# A minibinder against a Flavobacteriaceae DUF7793 domain-containing protein

Target sequence: MGKTGYGNNQVADIHIDNGILHFVYKPNTILNLKNATAAVNQRLAVQKDRAYPIFCDVRGLVSSDKEGRDYLAKQGSVLVKAVGILASDPLTNRIISFYMNNSKPRIPTKVFSQRFAALSFLEKFTGSK

Starting binder sequence: MTELERLQMIYRQPVKDFKDKVEEVKNDKEGEITPEDFQNYRAGFEELAALIREHIAVEKAKQ

Computed backbone of the complex, before any changes:
């Protein structure tokens, strides 16, 4: 079933590969409530009622605010089995870890500096419902 | 955007969030935020802020 809508407010490139949903923020994205809502809606449209482990590449994010982060932590966890966040830059990694530690995510969520480590973590959550 | 400008933008958000957290604690009549919770948040913020300031200082030295 194909997607509808042209020129949508898409904030990320999304695809599913080997049971893992790859979520890559577009460059110069600000994670506010509007964009967080759009990102979750975009993800759910691709997932079609199936839960997936999420590989999340945050290199395109330039800033975030509390409303956007809170939305992702709560409503943004729907149909998510686990999150592996790629933050290859050490400073970005520390920033994300600070916010993760203070949001206390209910689903398994880890920050990684390397893509293969993130995917290896997420592989444990493929195939289970 | 230059690396210095990027670092300065990155620095502003946790600083704003910390100021907002302080106000949240001041207005917390139900006591939902324990002193331990705030102290842990503050410690994490101070460590992060110091790290970002180090990166900014390095970039300024290149000027």
């Amino acid at each position: 079933m194909g997607k509808t809508g042209y020129g949508n407010n898409q904030v990320a490139d999304i695809h599913i590969d080997n049971g893992i949903l790859h979520f890559v923020y577009k460059p110069n994205t600000i994670l506010n409530l509007k964009n967080a809502t759009a990102a979750v809606n975009q993800r759910l449209a691709v997932q079609k009622d199936r839960a997936y482990p999420i590989f999340c590449d945050v290199r395109g994010l330039v800033s975030s605010d509390k409303e956007g982060r809170d939305y992702l932590a709560k409503q943004g966890s729907v149909l998510v089995k686990a999150v592996g966040i790629l933050a290859s830059d050490p400073l970005t990694n520390r920033i994300i870890s600070f916010y993760m530690n203070n949001s206390k995510p209910r689903i398994p969520t880890k920050v990684f500096s390397q893509r293969f480590a993130a995917l290896s973590f997420l592989e444990k959550f493929t195939g289970s419902k | 955007m230059t690396e210095l400008e990027r670092l300065q933008m990155i620095y502003r958000q946790p600083v704003k969030d910390f100021k907002d957290k302080v106000e949240e604690v001041k207005n917390d009549k139900e006591g939902e935020i324990t002193p331990e919770d705030f102290q842990n948040y503050r410690a994490g913020f101070e460590e992060l802020a110091a790290l970002i300031r180090e990166h900014i200082a390095v970039e300024k030295a290149k000027q």

All structures and outcomes described here are computed predictions, and none has been checked by experiment.

## The two binder helices

The first round changed the binder's Asp17 to Thr, Leu48 to Asn and Leu51 to Ile. The predicted binding outcome, compared with the starting design, was a large loss, and the variant could not be placed reliably. On the first helix, Asp17 had formed a salt bridge with the target's Arg69 and a hydrogen bond to its Tyr99. On the second, Leu48 and Leu51 had covered the target's Leu91, Arg94, Ile95 and Phe98. Losing the charge or putting an amide on that greasy surface could each have been costly.

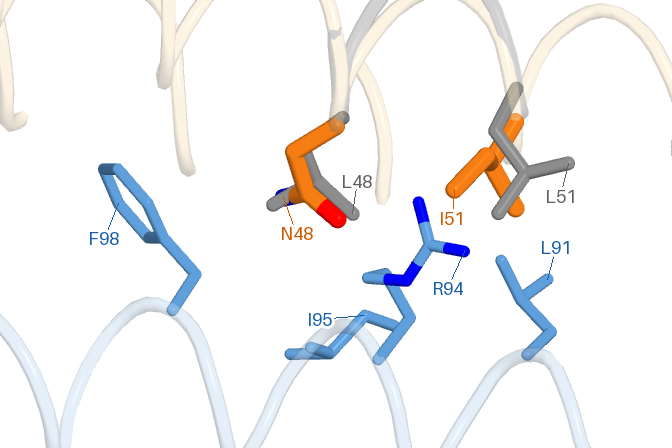
Leu48 to Asn and Leu51 to Ile, overlaid on the earlier pose, with old side chains gray, new ones orange and the target's Leu91, Arg94, Ile95 and Phe98 blue. Throughout, dashed lines are the polar contacts of just the one model drawn; the text goes by what most predictions agree on, which may be fewer bonds.

Round two combined Met9 to Leu, Asp37 to Ala and Val58 to Ala. For target binding, the prediction was favorable. Leu9 kept methionine's contact with the target's Val62 and also reached Ser63, while neither alanine touched the target consistently. Credit could not be assigned, but all three replacements entered the parent sequence, the best design so far.

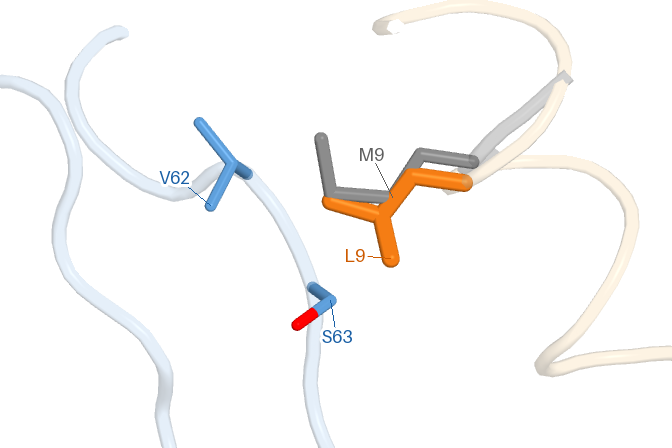
Met9 to Leu beside the target's Val62 and Ser63.

Next came Pro14 to Leu, and the variant's predicted engagement with the target intensified greatly. Proline had only grazed the target's Tyr99, whereas leucine lay against its Phe98. The binder's Met1 and Ile52 also gained contacts, with the target's Val62 and Ile95 respectively. Leucine probably supplied well-fitting nonpolar surface, and restoring a backbone NH may have steadied the first helix. It was carried forward.

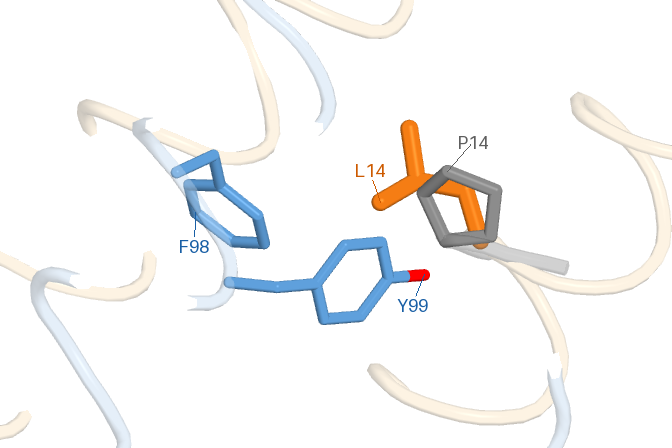
Pro14 to Leu beside the target's Phe98 and Tyr99.

## The target's Leu91–Phe98 face and Ser64 loop

After Leu48 to Phe in round four, modelled affinity decreased sharply relative to the parent sequence. The ring touched the same target residues as leucine, Arg94, Ile95 and Phe98, but the binder's Phe45, Leu51 and Ile52 each lost a contact on that face. The extra bulk seemed to prop its neighbors away.

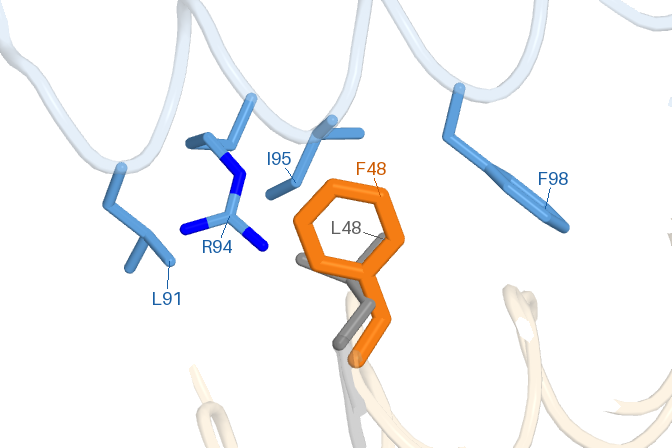
Leu48 to Phe among the target's Leu91, Arg94, Ile95 and Phe98.

With Gln13 to Tyr, Leu51 to Tyr and His55 to Leu, the predicted grip loosened. Tyr13 added the target's Ile30 and Ser63 to glutamine's Ser64 and Asp65, and the other two positions kept their partners. However, the binder's Ile10 and Ile52 left the target's Ile95 for Val62 and Leu91, so wider contact at the loop may have come with poorer seating on the helix.

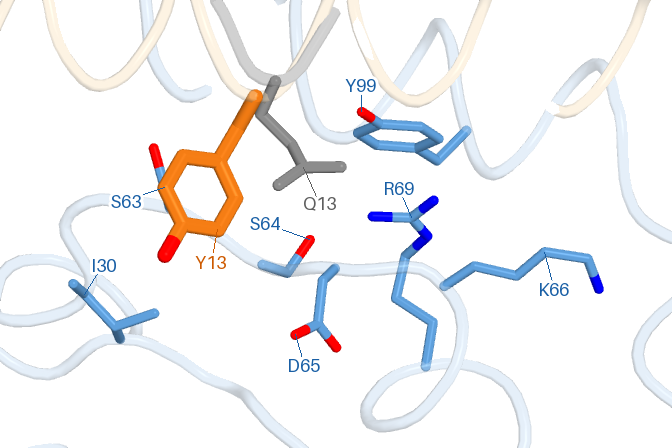
Gln13 to Tyr near the target's Ile30, Ser63, Ser64 and Asp65.

The binder bearing Gln13 to Glu, Leu48 to Arg and His55 to Ser was predicted to engage the target far less tightly than the parent sequence. No dependable complex emerged. Arginine would bring a positive charge toward the target's Arg94, glutamate a negative one toward its Asp65, and serine might fall short of its Leu91, which histidine had touched.

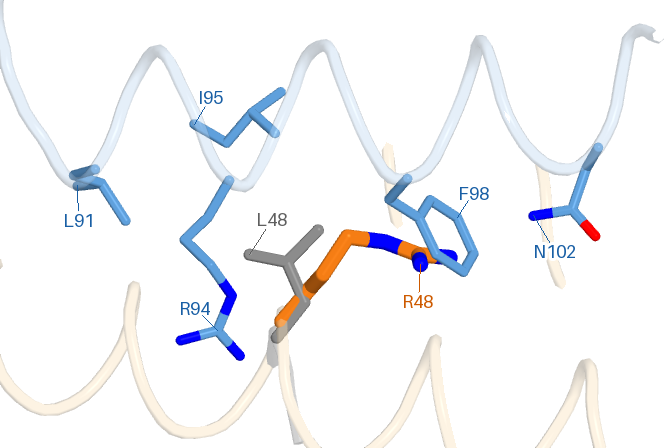
Leu48 to Arg, overlaid on the earlier pose, near the target's Arg94, Ile95 and Phe98.

Round seven tried Leu9 to Ala, Tyr41 to Arg and Leu48 to Arg. The computed outcome was a heavy loss, with the binding mode unresolved. Leu9 had rested on the target's Val62, and Tyr41 on its Phe98 and Asn102. Shrinking one nonpolar contact and charging two others plausibly left too little to hold the binder.

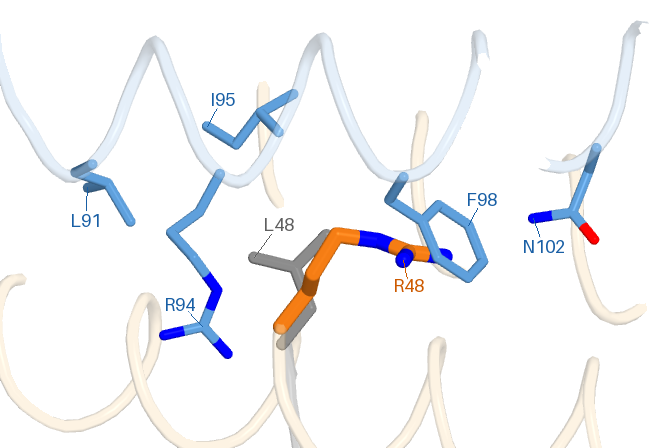
Leu48 to Arg, superposed on the parent pose, with the target's Leu91, Arg94, Ile95 and Phe98.

## Around the target's Val62 and Phe98

Met1 to Leu, Phe45 to Leu and Glu47 to Leu came next, and the binding prediction was strongly unfavorable. Met1 had touched the target's Val62 and Phe45 its Phe98, while Glu47, salt-bridged to its Arg94 at the start, by now only brushed it. Losing the aromatic pairing might have mattered, but there was no trustworthy pose to inspect.

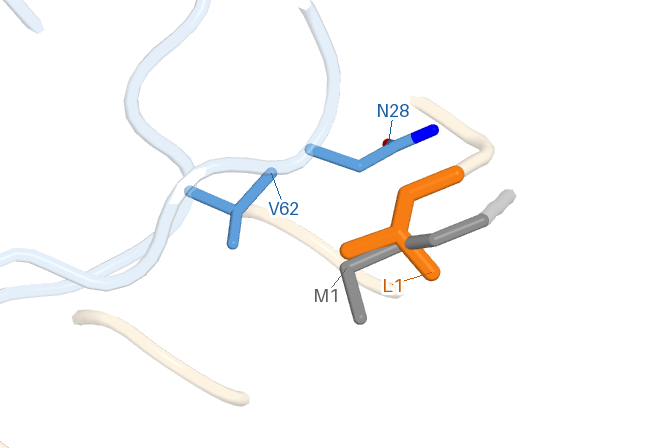
Met1 to Leu near the target's Asn28 and Val62.

With Arg6 to Ser, predicted engagement remained about steady, and the parent sequence was kept. Arginine had leaned on the target's Val62, which serine scarcely reached, so that contact apparently contributed little.

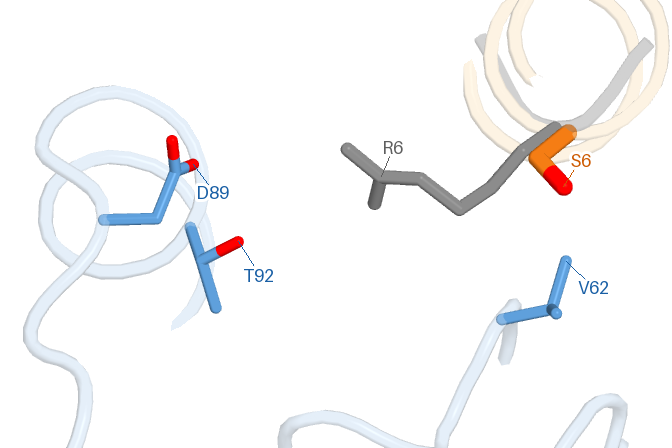
Arg6 to Ser near the target's Val62, Asp89 and Thr92.

Following Leu7 to Phe, Gln13 to Phe and Gly44 to Val, expected affinity fell steeply. Phe7 and Val44 turned glancing contacts with the target's Leu91 and Phe98 into firm ones, and Phe13 traded its Asp65 for Ser63. Yet the binder's Ile10, Phe45 and Leu51 lost their respective contacts with the target's Ile95, Phe98 and Arg94, suggesting that added bulk had displaced existing packing.

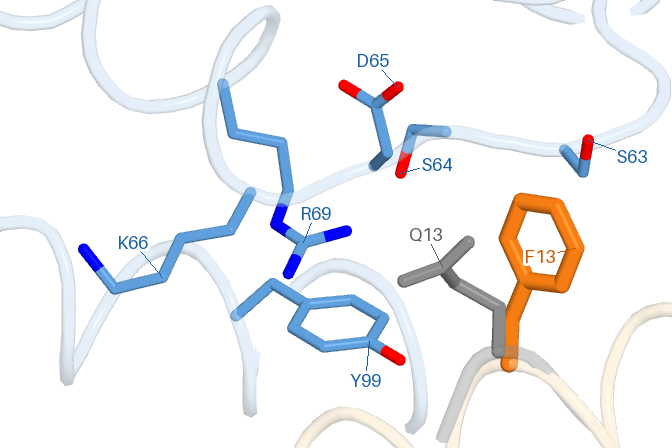
Gln13 to Phe beside the target's Ser63, Ser64 and Asp65.

Round eleven made Met1 to Phe, Leu14 to Ala and Tyr41 to Phe. The modelled grip loosened greatly, and the binder's position became uncertain. Alanine would give up leucine's reach to the target's Phe98, a reasonable suspect, although the new ring at the binder's N-terminus and the missing hydroxyl near the target's Asn102 could also have contributed.

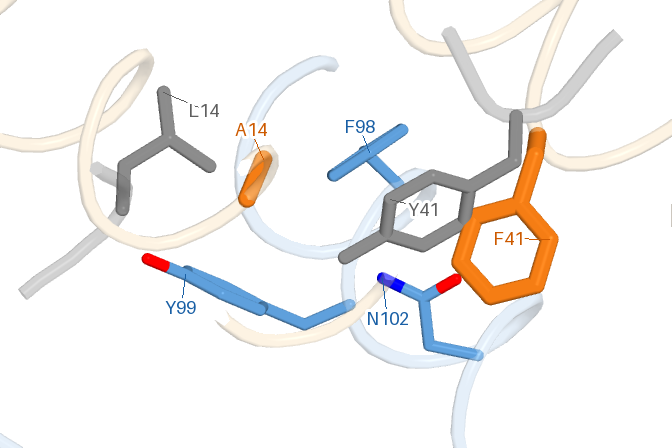
Tyr41 to Phe and Leu14 to Ala near the target's Phe98, Tyr99 and Asn102.

The binder bearing Arg6 to His was predicted to engage about as tightly as the parent sequence, which stayed in place. Histidine kept the contact with the target's Val62 and added a hydrogen bond to its backbone, but the binder's Met1 and Leu9 left Val62, and Ile52 left the target's Ile95. These shifts may have cancelled out.

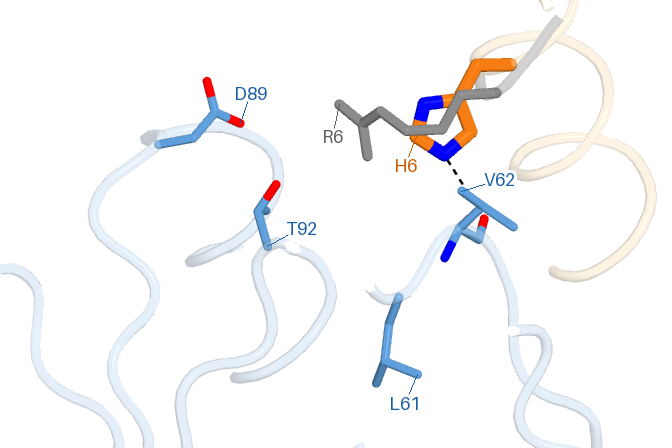
Arg6 to His near the target's Leu61 and Val62.

## The target's Arg69, Tyr99 and neighboring helix surface

For Asp17 to Gln, Tyr41 to His and Leu48 to Glu, the predicted outcome was a large loss, without a credible docked structure. Glutamine could not reproduce the salt bridge to the target's Arg69, and histidine offered its Phe98 a smaller, more polar ring. Glutamate might have paired with the target's Arg94, but would have put a charge against Ile95 and Phe98.

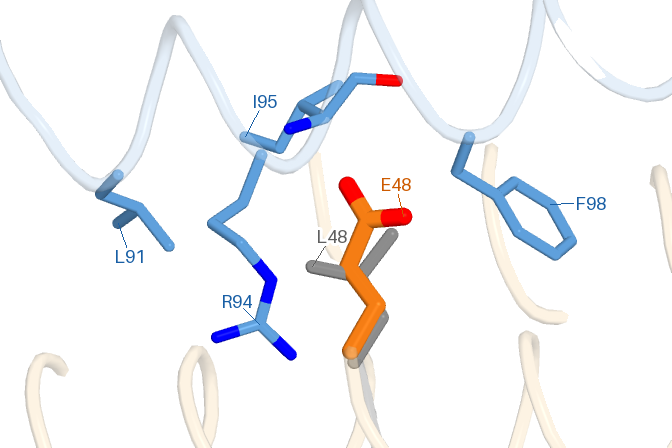
Leu48 to Glu, overlaid on the earlier pose, among the target's Arg94, Ile95 and Phe98.

Leu14 to Tyr, tried alone, was computed to be highly unfavorable for binding. Tyrosine still met the target's Phe98, but the binder's Ile10, Phe45 and Leu51 all lost contacts along that target helix. The site appeared to have room for leucine but not for a long, rigid ring.

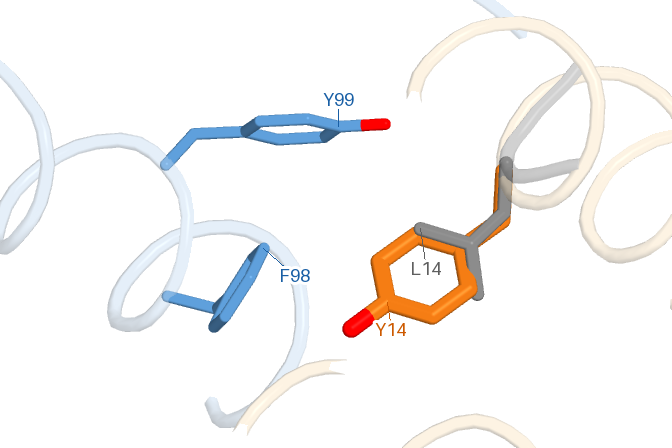
Leu14 to Tyr beside the target's Phe98 and Tyr99.

With Tyr41 to Asn, Gly44 to Ser and Leu51 to Phe, predicted engagement faded. Asn41 hydrogen-bonded to the target's Asn102 but gave up Phe98, against which Ser44 now rested. Phe51 kept leucine's partners, while the binder's Leu9 and Ile52 lost theirs. The hydrogen bond seemingly did not repay the lost packing.

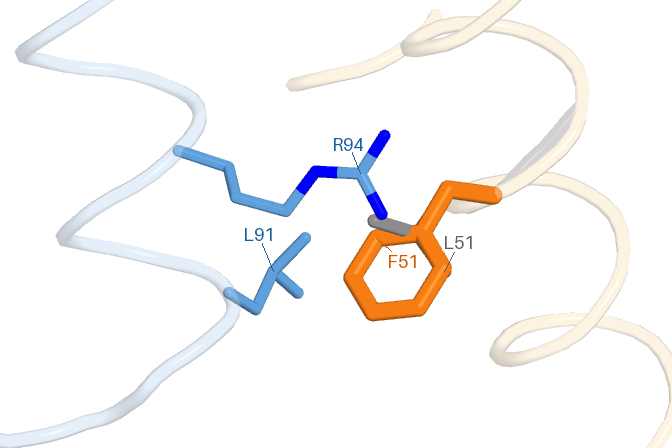
Leu51 to Phe against the target's Leu91 and Arg94.

After Leu7 to Ala, Asp17 to Ile and Ile52 to Leu, computed affinity dropped substantially. Ile17 lay against the target's Phe98, Tyr99 and Asn102, but the salt bridge and hydrogen bond were gone. Ala7 made no consistent contact, Leu52 only skimmed the target's Ile95 and Leu91, and the binder's hold on the Val62–Ser64 loop thinned. Nonpolar contact was probably a poor substitute for the charge pair.

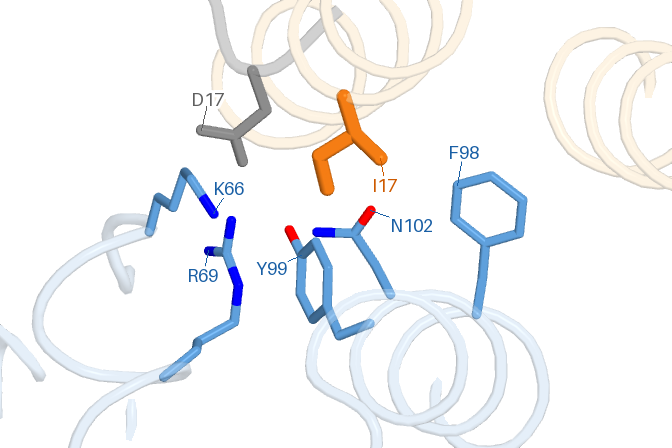
Asp17 to Ile near the target's Arg69, Phe98, Tyr99 and Asn102.

Round seventeen brought Met1 to Ile, Asp17 to Tyr and Tyr41 to Ile, and the predicted grip loosened markedly. Ile1 still touched the target's Val62. Tyr17 met its Phe98 and Tyr99 without aspartate's polar bonds, and Ile41 hardly reached its Phe98 and Asn102. Either of those sacrifices could have explained the decline.

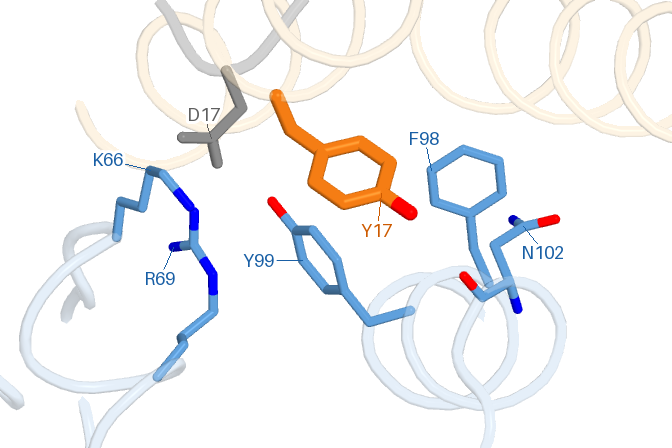
Asp17 to Tyr near the target's Arg69, Phe98 and Tyr99.

## The whole interface

The best design came from round three and carried Met9 to Leu, Pro14 to Leu, Asp37 to Ala and Val58 to Ala. It was predicted to bind far better than the starting design, with a confidently modelled interface.

Final binder sequence: MTELERLQLIYRQLVKDFKDKVEEVKNDKEGEITPEAFQNYRAGFEELAALIREHIAAEKAKQ

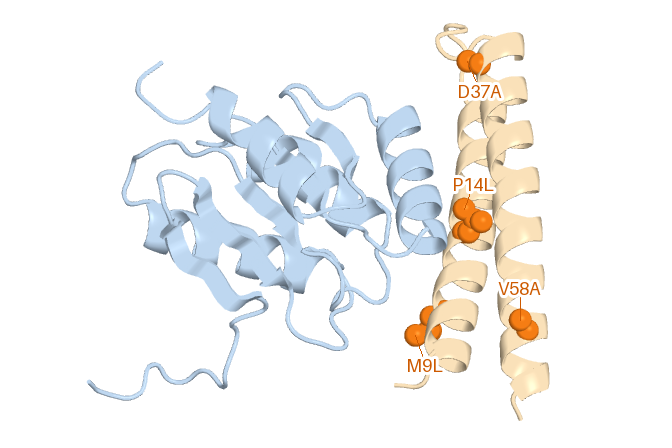
The final complex, with the target pale blue, the binder pale orange and side chains that differ from the start as orange spheres.

The predictions favored a closely fitted, largely nonpolar surface against the target's Leu91, Arg94, Ile95 and Phe98. The clearest preferences were for leucine at binder positions 14 and 48, where single aromatic replacements were strongly disfavored. Around them sat the aliphatic Ile10, Leu51 and Ile52 and the rings of Tyr41, Phe45 and His55, none tested alone.

The models also favored keeping the binder's Asp17 opposite the target's Arg69 and Tyr99, though it was only ever replaced in combination. At the target's Val62–Asp65 loop, the binder's Leu9 and Gln13 were retained, while position 6 tolerated serine or histidine. The predictions argued against polar or charged side chains at position 48, losing the carboxylate at 17, and adding bulk that wins one contact while displacing its neighbors.